# Reshaping a minibinder against Plasmodium IF-3

Target, Plasmodium translation initiation factor IF-3 (possibly a single domain): MKQLKMKSENKTVKQLRITPRIGANDLLIKINSAKQFLIGRHRVKFILTLKGREYTNIENVKKIFNKISEELKPYGNSETMRHSGNVVSQLFNLKAKKKN

Starting binder, 85 residues: SEESERALSMLLRKLHKAKTLKDVRDVLAVAKANVHVLSKENKEFLYAMFMLFINHIARKLGKKVSKRDVREVKRAARRVLMGGQ

Predicted structure:
Amino acid sequence: MKQLKMKSENKTVKQLRITPRIGANDLLIKINSAKQFLIGRHRVKFILTLKGREYTNIENVKKIFNKISEELKPYGNSETMRHSGNVVSQLFNLKAKKKN
Amino acid sequence: SEESERALSMLLRKLHKAKTLKDVRDVLAVAKANVHVLSKENKEFLYAMFMLFINHIARKLGKKVSKRDVREVKRAARRVLMGGQ
């Protein structure tokens, strides 16, 4: 029972949802959650949805993803940004263990 | 690079002001002239932003834009930013 649950959790990607209007404190909270997920050997995907007026703030979208990438660089490797409809996302994979 | 970041910022400022598919095509022309200074990561981000903005404009304009025109501008953006011809 617990073995199957743990194996299933190791195959899942932890999702963190954000908006372009996210406050600095809330962003740091989500970044810290992402760090803990990566330490726990879960992959992490940030999902950003653009709605309404948020299209007037797309330079801030880049700043948000830059901040996320910078903070997570010691913990994981980013993949190519993906897009669908009004959503943009970026996956962060685990780094290889030092043991080779 | 600093040149790549400057080009990206300029292009995003132009893109966010676009109200029509013609405006998007005008921004894409400027992007094409600057694509050689954009890093791979910045081209990918800009492409994602073009796709989201084209969808946004199409939803806002509704029947005033044809589905063919939407597909054509998306295809043009892919050619310019992701290496298609």

The target site has a helical side, with exposed Tyr55, Ile58 and Val61 beside charged Glu59 and Lys62, and a strand-and-loop side that includes Leu50 and the stretch from Thr80 to Val88. The binder's helix 1 meets the helical side, while its helix 3 spans both. The structures and the effect of every replacement are inferred by computation, not measured. Each step modifies the best design so far, called the reference.

## 1. Leu8→Val and Ser9→Asn

In helix 1, Leu8 rests against target Lys62, and Ser9 hydrogen-bonds to target Glu59. The pair is predicted to destabilize the complex greatly. No reliable binding arrangement emerges, so the starting design remains the reference. Valine is shorter than leucine and less suited to a helix, which may contribute.

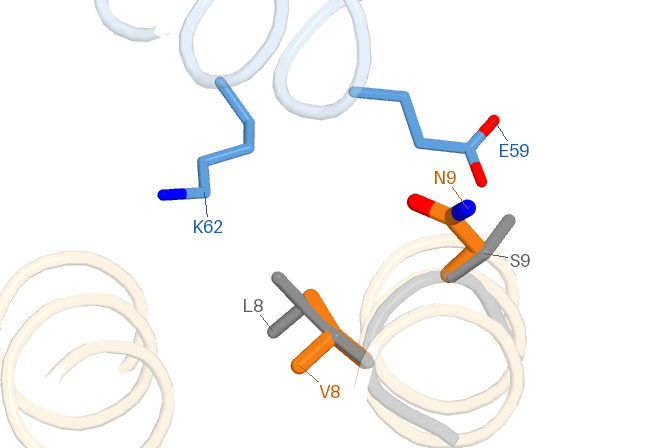
Leu8→Val and Ser9→Asn overlaid on the reference pose, with old side chains gray, new ones orange, and target Glu59 and Lys62 blue. These views use one predicted model apiece and draw its polar contacts as dashes; only those that persist from model to model count as bonds in the text.

## 2. His16→Ala and Leu52→Val

His16 in helix 1 touches target Thr56 and Ile58, while Leu52 in helix 3 meets target Leu50, Asn86 and Val87. The modelled complex is likely much tighter, and this variant becomes the reference.

Ala16 keeps both contacts, and Val52 trades target Val87 for Tyr55. Smaller side chains may let the helices settle more comfortably, though neither replacement can be credited alone.

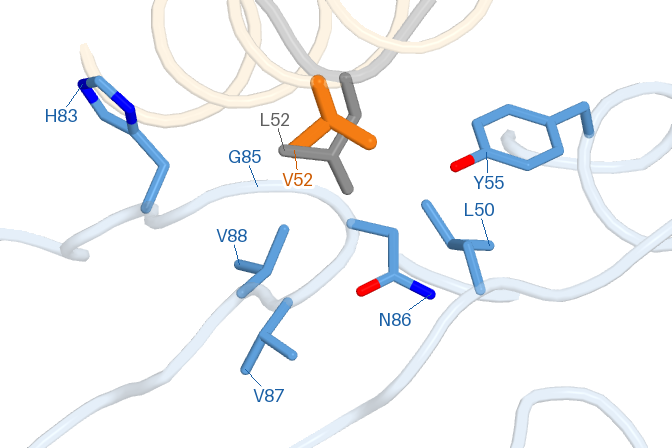
Leu52→Val among target Leu50, Tyr55, Asn86 and Val87.

## 3. Phe45→Met and His56→Asn

On helix 3, Phe45 lies against target Val61, Lys62 and Met81, and His56 against target Tyr55. Predicted binding is, tentatively, much reduced. The binder cannot be placed with confidence. Both replacements remove rings, whose broad faces may be needed to cover these patches.

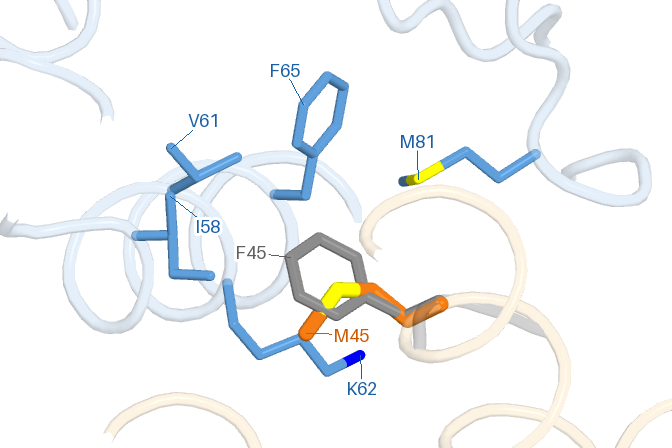
Phe45→Met overlaid on the reference pose, near target Val61, Lys62 and Met81.

## 4. Ala16→Phe and Glu44→Phe

Ala16 sits against target Thr56 and Ile58, and Glu44, in helix 3, against target Thr80. The computed outcome is a strongly destabilized complex. There is no dependable structure to inspect, but phenylalanine may crowd position 16, consistent with the gain that accompanies the removal of histidine there.

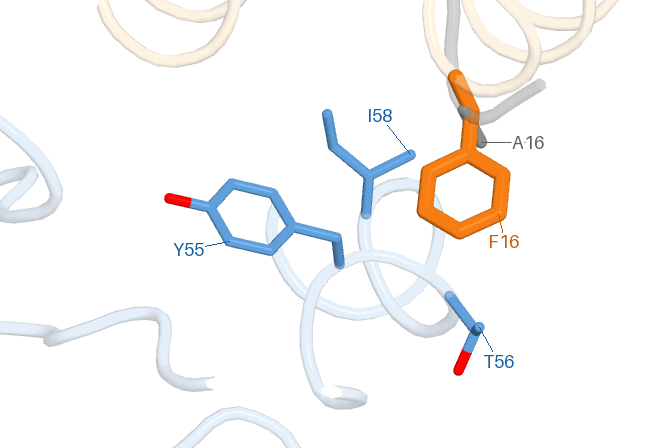
Ala16→Phe beside target Tyr55, Thr56 and Ile58.

## 5. Leu8→Tyr and Phe53→Trp

Leu8 contacts target Lys62, and Phe53 in helix 3 covers target Tyr55 and Ile58. The complex is expected to be much looser than with the reference.

Both new rings keep those partners, and additions elsewhere include a salt bridge from binder Glu5 to target Lys62. However, binder Ser9, Leu15 and Ala16 lose target Glu59, Ile58 and Thr56, respectively. The added bulk may displace helix 1.

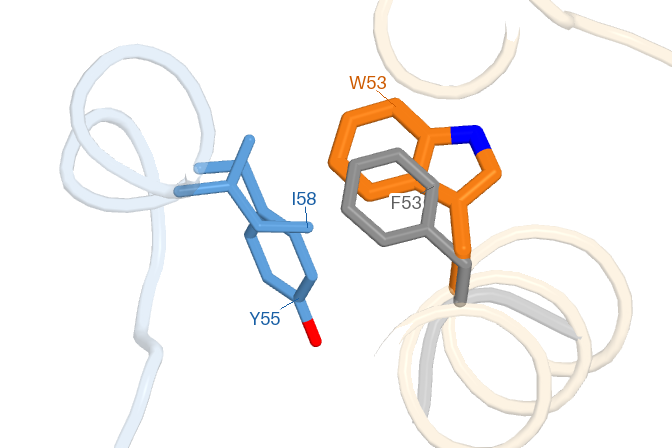
Phe53→Trp with target Tyr55 and Ile58.

## 6. Ser9→Lys and Leu12→Met

Ser9 hydrogen-bonds to target Glu59, and Leu12, a turn along helix 1, touches target Ile58 and Glu59. Predicted binding is tentatively improved, and both replacements join Ala16 and Val52 in the reference.

Lys9 only grazes Glu59, so a new salt bridge is not the explanation. Met12 retains leucine's partners and also reaches target Lys62. Its longer, flexible chain may account for the gain, although this step does not isolate it.

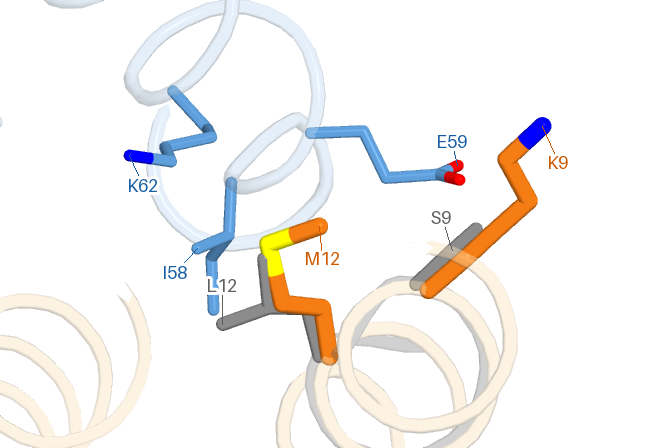
Ser9→Lys and Leu12→Met with target Ile58, Glu59 and Lys62.

## 7. Lys9→Ser and Met51→Gln

Lys9 brushes target Glu59, while Met51 in helix 3 leans on target His83. These replacements are predicted to destabilize the complex severely.

Ser9 regains its hydrogen bond and Gln51 still meets His83, but binder Met12 and Met49 lose target Lys62 and Val88, and binder Glu44 loses a hydrogen bond to target Thr80. Polar glutamine may cover the histidine ring less well than methionine.

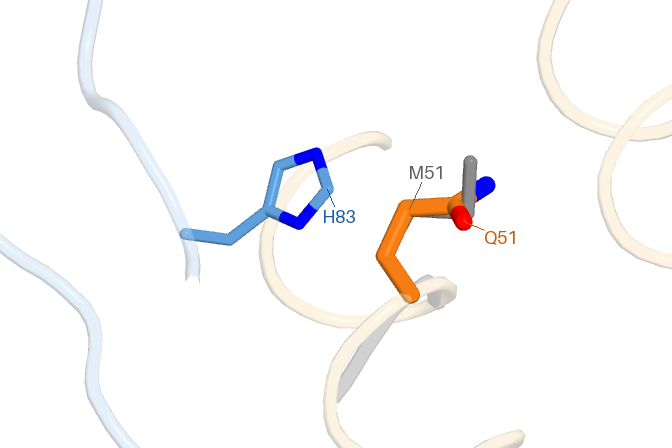
Met51→Gln beside target His83.

## 8. Lys9→Asn and Arg68→Lys

Lys9 has only marginal contact with target Glu59, and Arg68 in helix 4 has no steady partner on the target. The modelled complex is likely far looser than with the reference.

Neither position changes its contacts, yet binder Met12 leaves target Lys62, and hydrogen bonds to target Thr80 and Gly85 disappear. Losing lysine's charge or its preference for helices may matter, but the local contacts do not explain the drop.

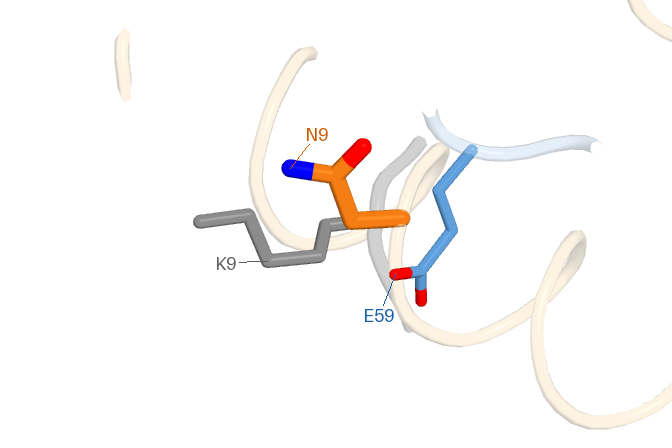
Lys9→Asn near target Glu59.

## 9. Ala16→Ser and Ala48→Val

In the current reference, Ala16 touches target Thr56, and Ala48 in helix 3 touches target Met81. Computed binding is tentatively reduced, though less sharply than in the previous step.

Ser16 adds target Ile58, and Val48 adds target Arg82 and Val88. Meanwhile, binder Met12 loses target Glu59 and Lys62, and binder Leu15 loses Ile58. Valine may act as a wedge, gaining local contacts at the expense of helix 1.

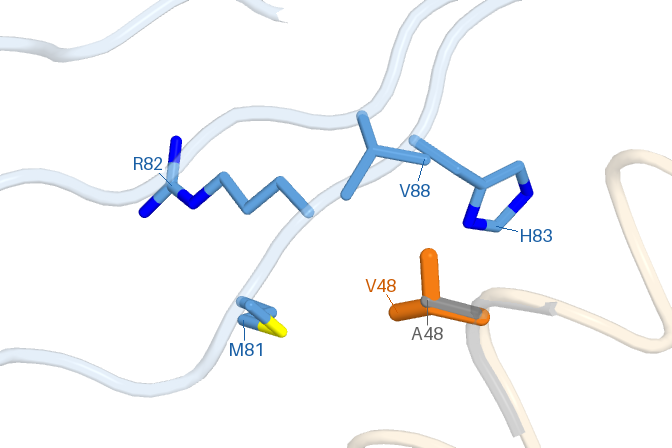
Ala48→Val among target Met81, Arg82, His83 and Val88.

## 10. Glu44→Ser and Phe45→Met

Glu44 hydrogen-bonds to target Thr80, and Phe45 nestles among target Ile58, Val61, Lys62 and Met81. The predicted outcome is a large loss of complex stability.

Ser44 merely skims Thr80 and Met81. Met45 keeps Lys62 and Met81 and reaches target Phe65, but gives up Ile58 and Val61. Serine seems too short for the hydrogen bond, and methionine probably fills the hydrophobic patch less completely than a ring.

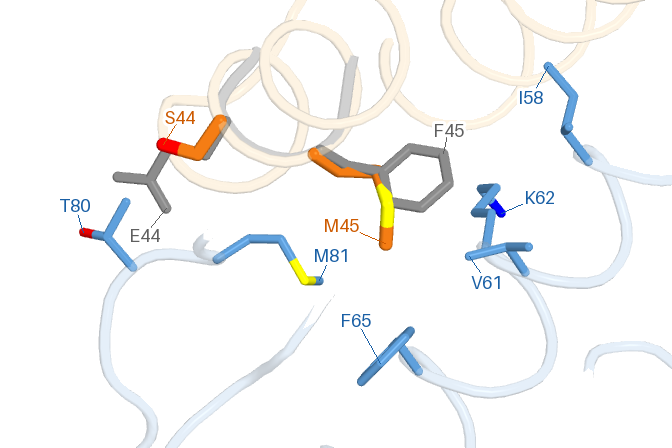
Glu44→Ser and Phe45→Met with target Ile58, Val61, Lys62, Phe65, Thr80 and Met81.

## 11. Lys9→Tyr and Asn42→Tyr

Lys9 lies just within reach of target Glu59, and Asn42 in helix 3 hydrogen-bonds to target Lys62. A much looser complex is predicted. No convincing placement is found. A tyrosine at 42 may be too large to reproduce asparagine's hydrogen bond, and the one at 9 removes a positive charge near a glutamate.

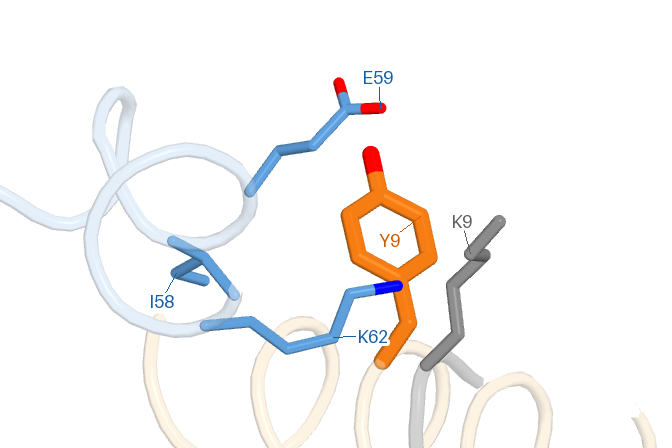
Lys9→Tyr near target Ile58, Glu59 and Lys62.

## 12. Arg13→Met and Val52→Thr

Arg13 in helix 1 forms a salt bridge with target Glu59, and Val52 fits against target Leu50, Tyr55 and Asn86. Binding is tentatively predicted to fall steeply. The binder's position becomes uncertain. Methionine cannot form the salt bridge, and threonine puts a hydroxyl into a largely nonpolar contact, so either could be responsible.

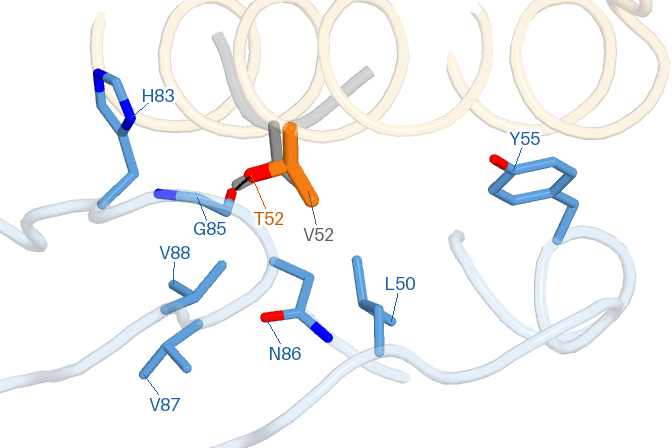
Val52→Thr among target Leu50, Tyr55 and Asn86.

## 13. Tyr47→Leu and Val52→Asn

Tyr47 in helix 3 lies against target His83, while Val52 meets target Leu50, Tyr55 and Asn86. In the prediction, this pair greatly destabilizes the complex. The new contacts cannot be trusted. As with threonine, polarity at 52 may be costly, and so may the loss of a ring beside His83.

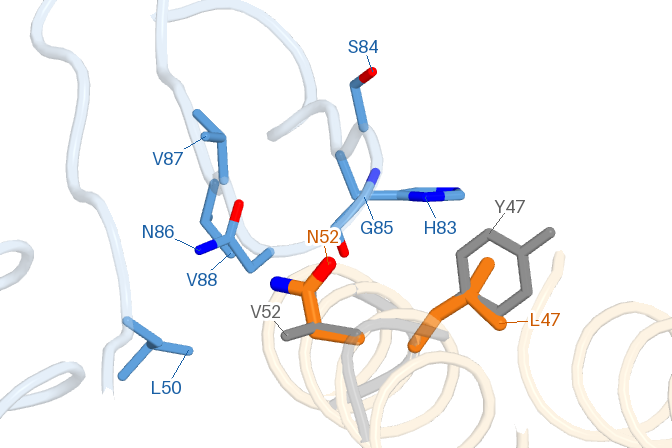
Tyr47→Leu and Val52→Asn overlaid on the reference pose, near target Leu50, His83 and Asn86.

## 14. Leu8→Trp and Met51→Thr

Leu8 and Met51 touch different sides of the site, at target Lys62 and His83. The computed complex is likely far looser than with the reference, and it has no well-defined arrangement. Tryptophan may be too bulky at 8, while threonine is short, polar and a poorer helix former than methionine.

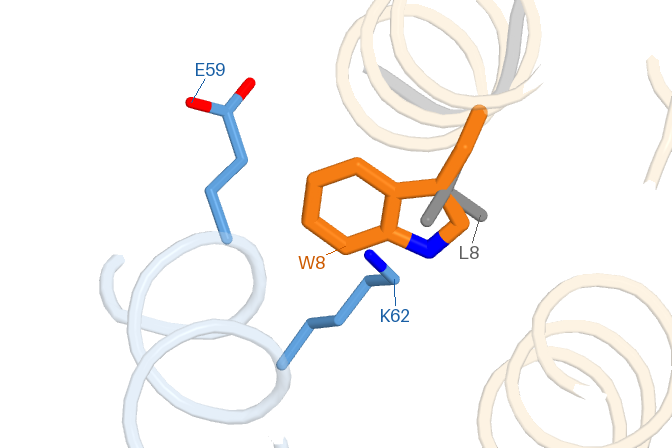
Leu8→Trp near target Glu59 and Lys62.

## 15. Lys9→Ile and Met51→Phe

Lys9 lightly touches target Glu59, and Met51 rests on target His83. Expected binding is, tentatively, much weaker.

Both new residues keep similar contacts, but binder Leu15 loses target Ile58, and binder Glu44 loses its hydrogen bond to target Thr80. The cause is unclear. If position 51 is responsible, hydrophobicity alone is insufficient there, and methionine's flexibility may count.

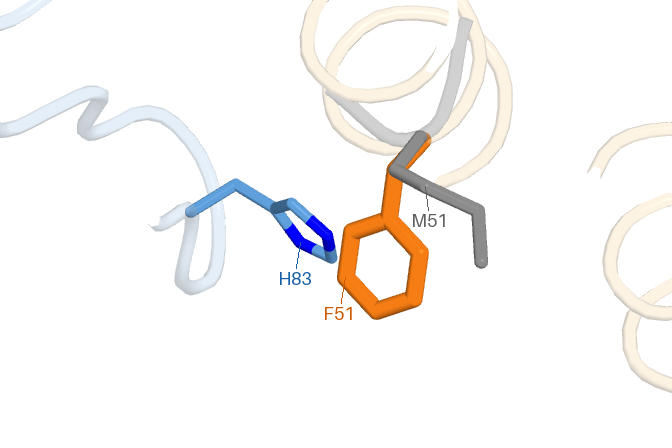
Met51→Phe beside target His83.

## 16. Leu8→Gln and Asn42→Tyr

Both original residues engage target Lys62, Leu8 through packing and Asn42 through a hydrogen bond. The modelled outcome is a severely destabilized complex, without a reliable binding geometry. Lysine offers a nonpolar stem and a charged tip, and this pair may disturb the binder's hold on both.

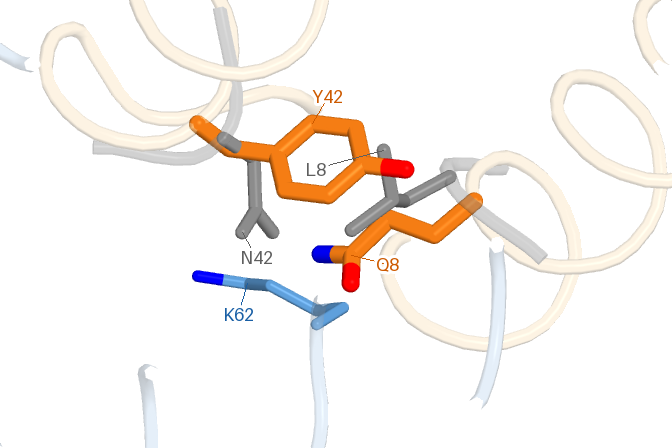
Leu8→Gln and Asn42→Tyr overlaid on the reference pose around target Lys62.

## 17. Glu44→Pro and His56→Ile

Glu44 hydrogen-bonds to target Thr80, and His56 sits against target Tyr55. The complex is predicted to be far looser than with the reference.

Pro44 touches Thr80 without the hydrogen bond, and Ile56 meets target Asn86 in place of Tyr55. Binder Met12 and Leu15 also lose contacts. Proline may distort helix 3, and isoleucine cannot reproduce a contact between two rings.

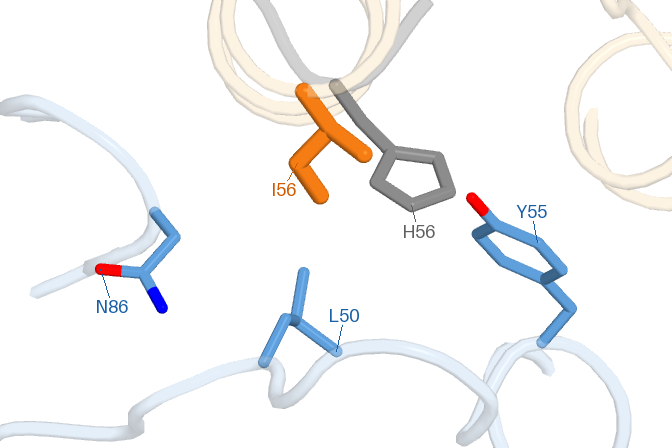
His56→Ile with target Leu50, Tyr55 and Asn86.

## 18. Leu8→Ser and Phe45→Tyr

Leu8 lies along target Lys62, which Phe45 also touches along with target Ile58, Val61 and Met81. Predicted binding is tentatively reduced by a wide margin. No trustworthy arrangement results. Serine offers little nonpolar surface, and tyrosine's hydroxyl may be hard to bury in the hydrophobic patch.

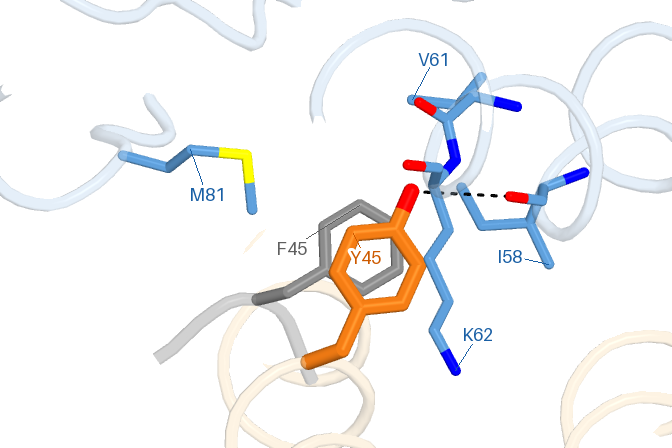
Phe45→Tyr among target Ile58, Val61, Lys62 and Met81.

## What this target wants from a binder

The best design is the reference from step 6, carrying Ser9→Lys, Leu12→Met, His16→Ala and Leu52→Val. Its interface is confidently modelled, and its predicted binding is far better than the starting design's.

Final sequence: SEESERALKMLMRKLAKAKTLKDVRDVLAVAKANVHVLSKENKEFLYAMFMVFINHIARKLGKKVSKRDVREVKRAARRVLMGGQ

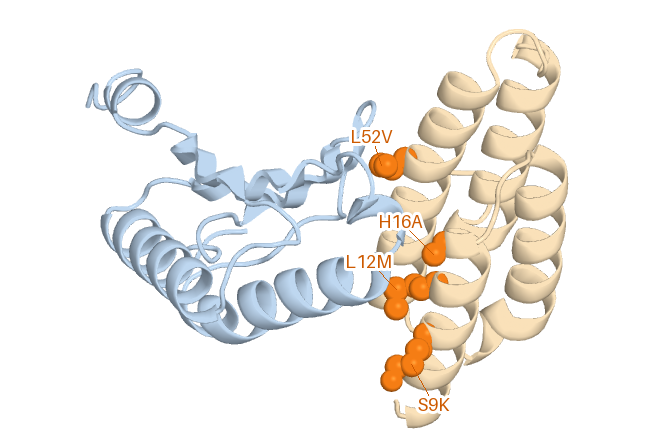
The whole final complex, with the target pale blue, the binder pale orange, and side chains that differ from the start as orange spheres.

The predictions favor a hydrophobic center, with binder Met12, Leu15, Phe45, Met49 and Phe53 gathered around target Ile58. They also favor compact, nonpolar side chains at three binder positions: alanine at 16 and 48, and valine at 52. Around these, binder Leu8 covers target Lys62, binder His56 meets target Tyr55, and binder Tyr47 and Met51 lie against target His83.

The favored design also keeps a salt bridge from binder Arg13 to target Glu59, with binder Lys9 nearby. Its Asn42, Glu44 and Asn55 hydrogen-bond to target Lys62, Thr80 and the Gly85 backbone, respectively.

Because every step pairs two replacements, preferences at single positions remain inferences. With that limit, the predictions argue against enlarging binder positions 16, 48 or 53, making 52 polar, removing the rings at 47 or 56, or replacing Leu8, Phe45, Met51 or the polar anchors. They favor keeping both helices seated together over adding contacts at any one spot.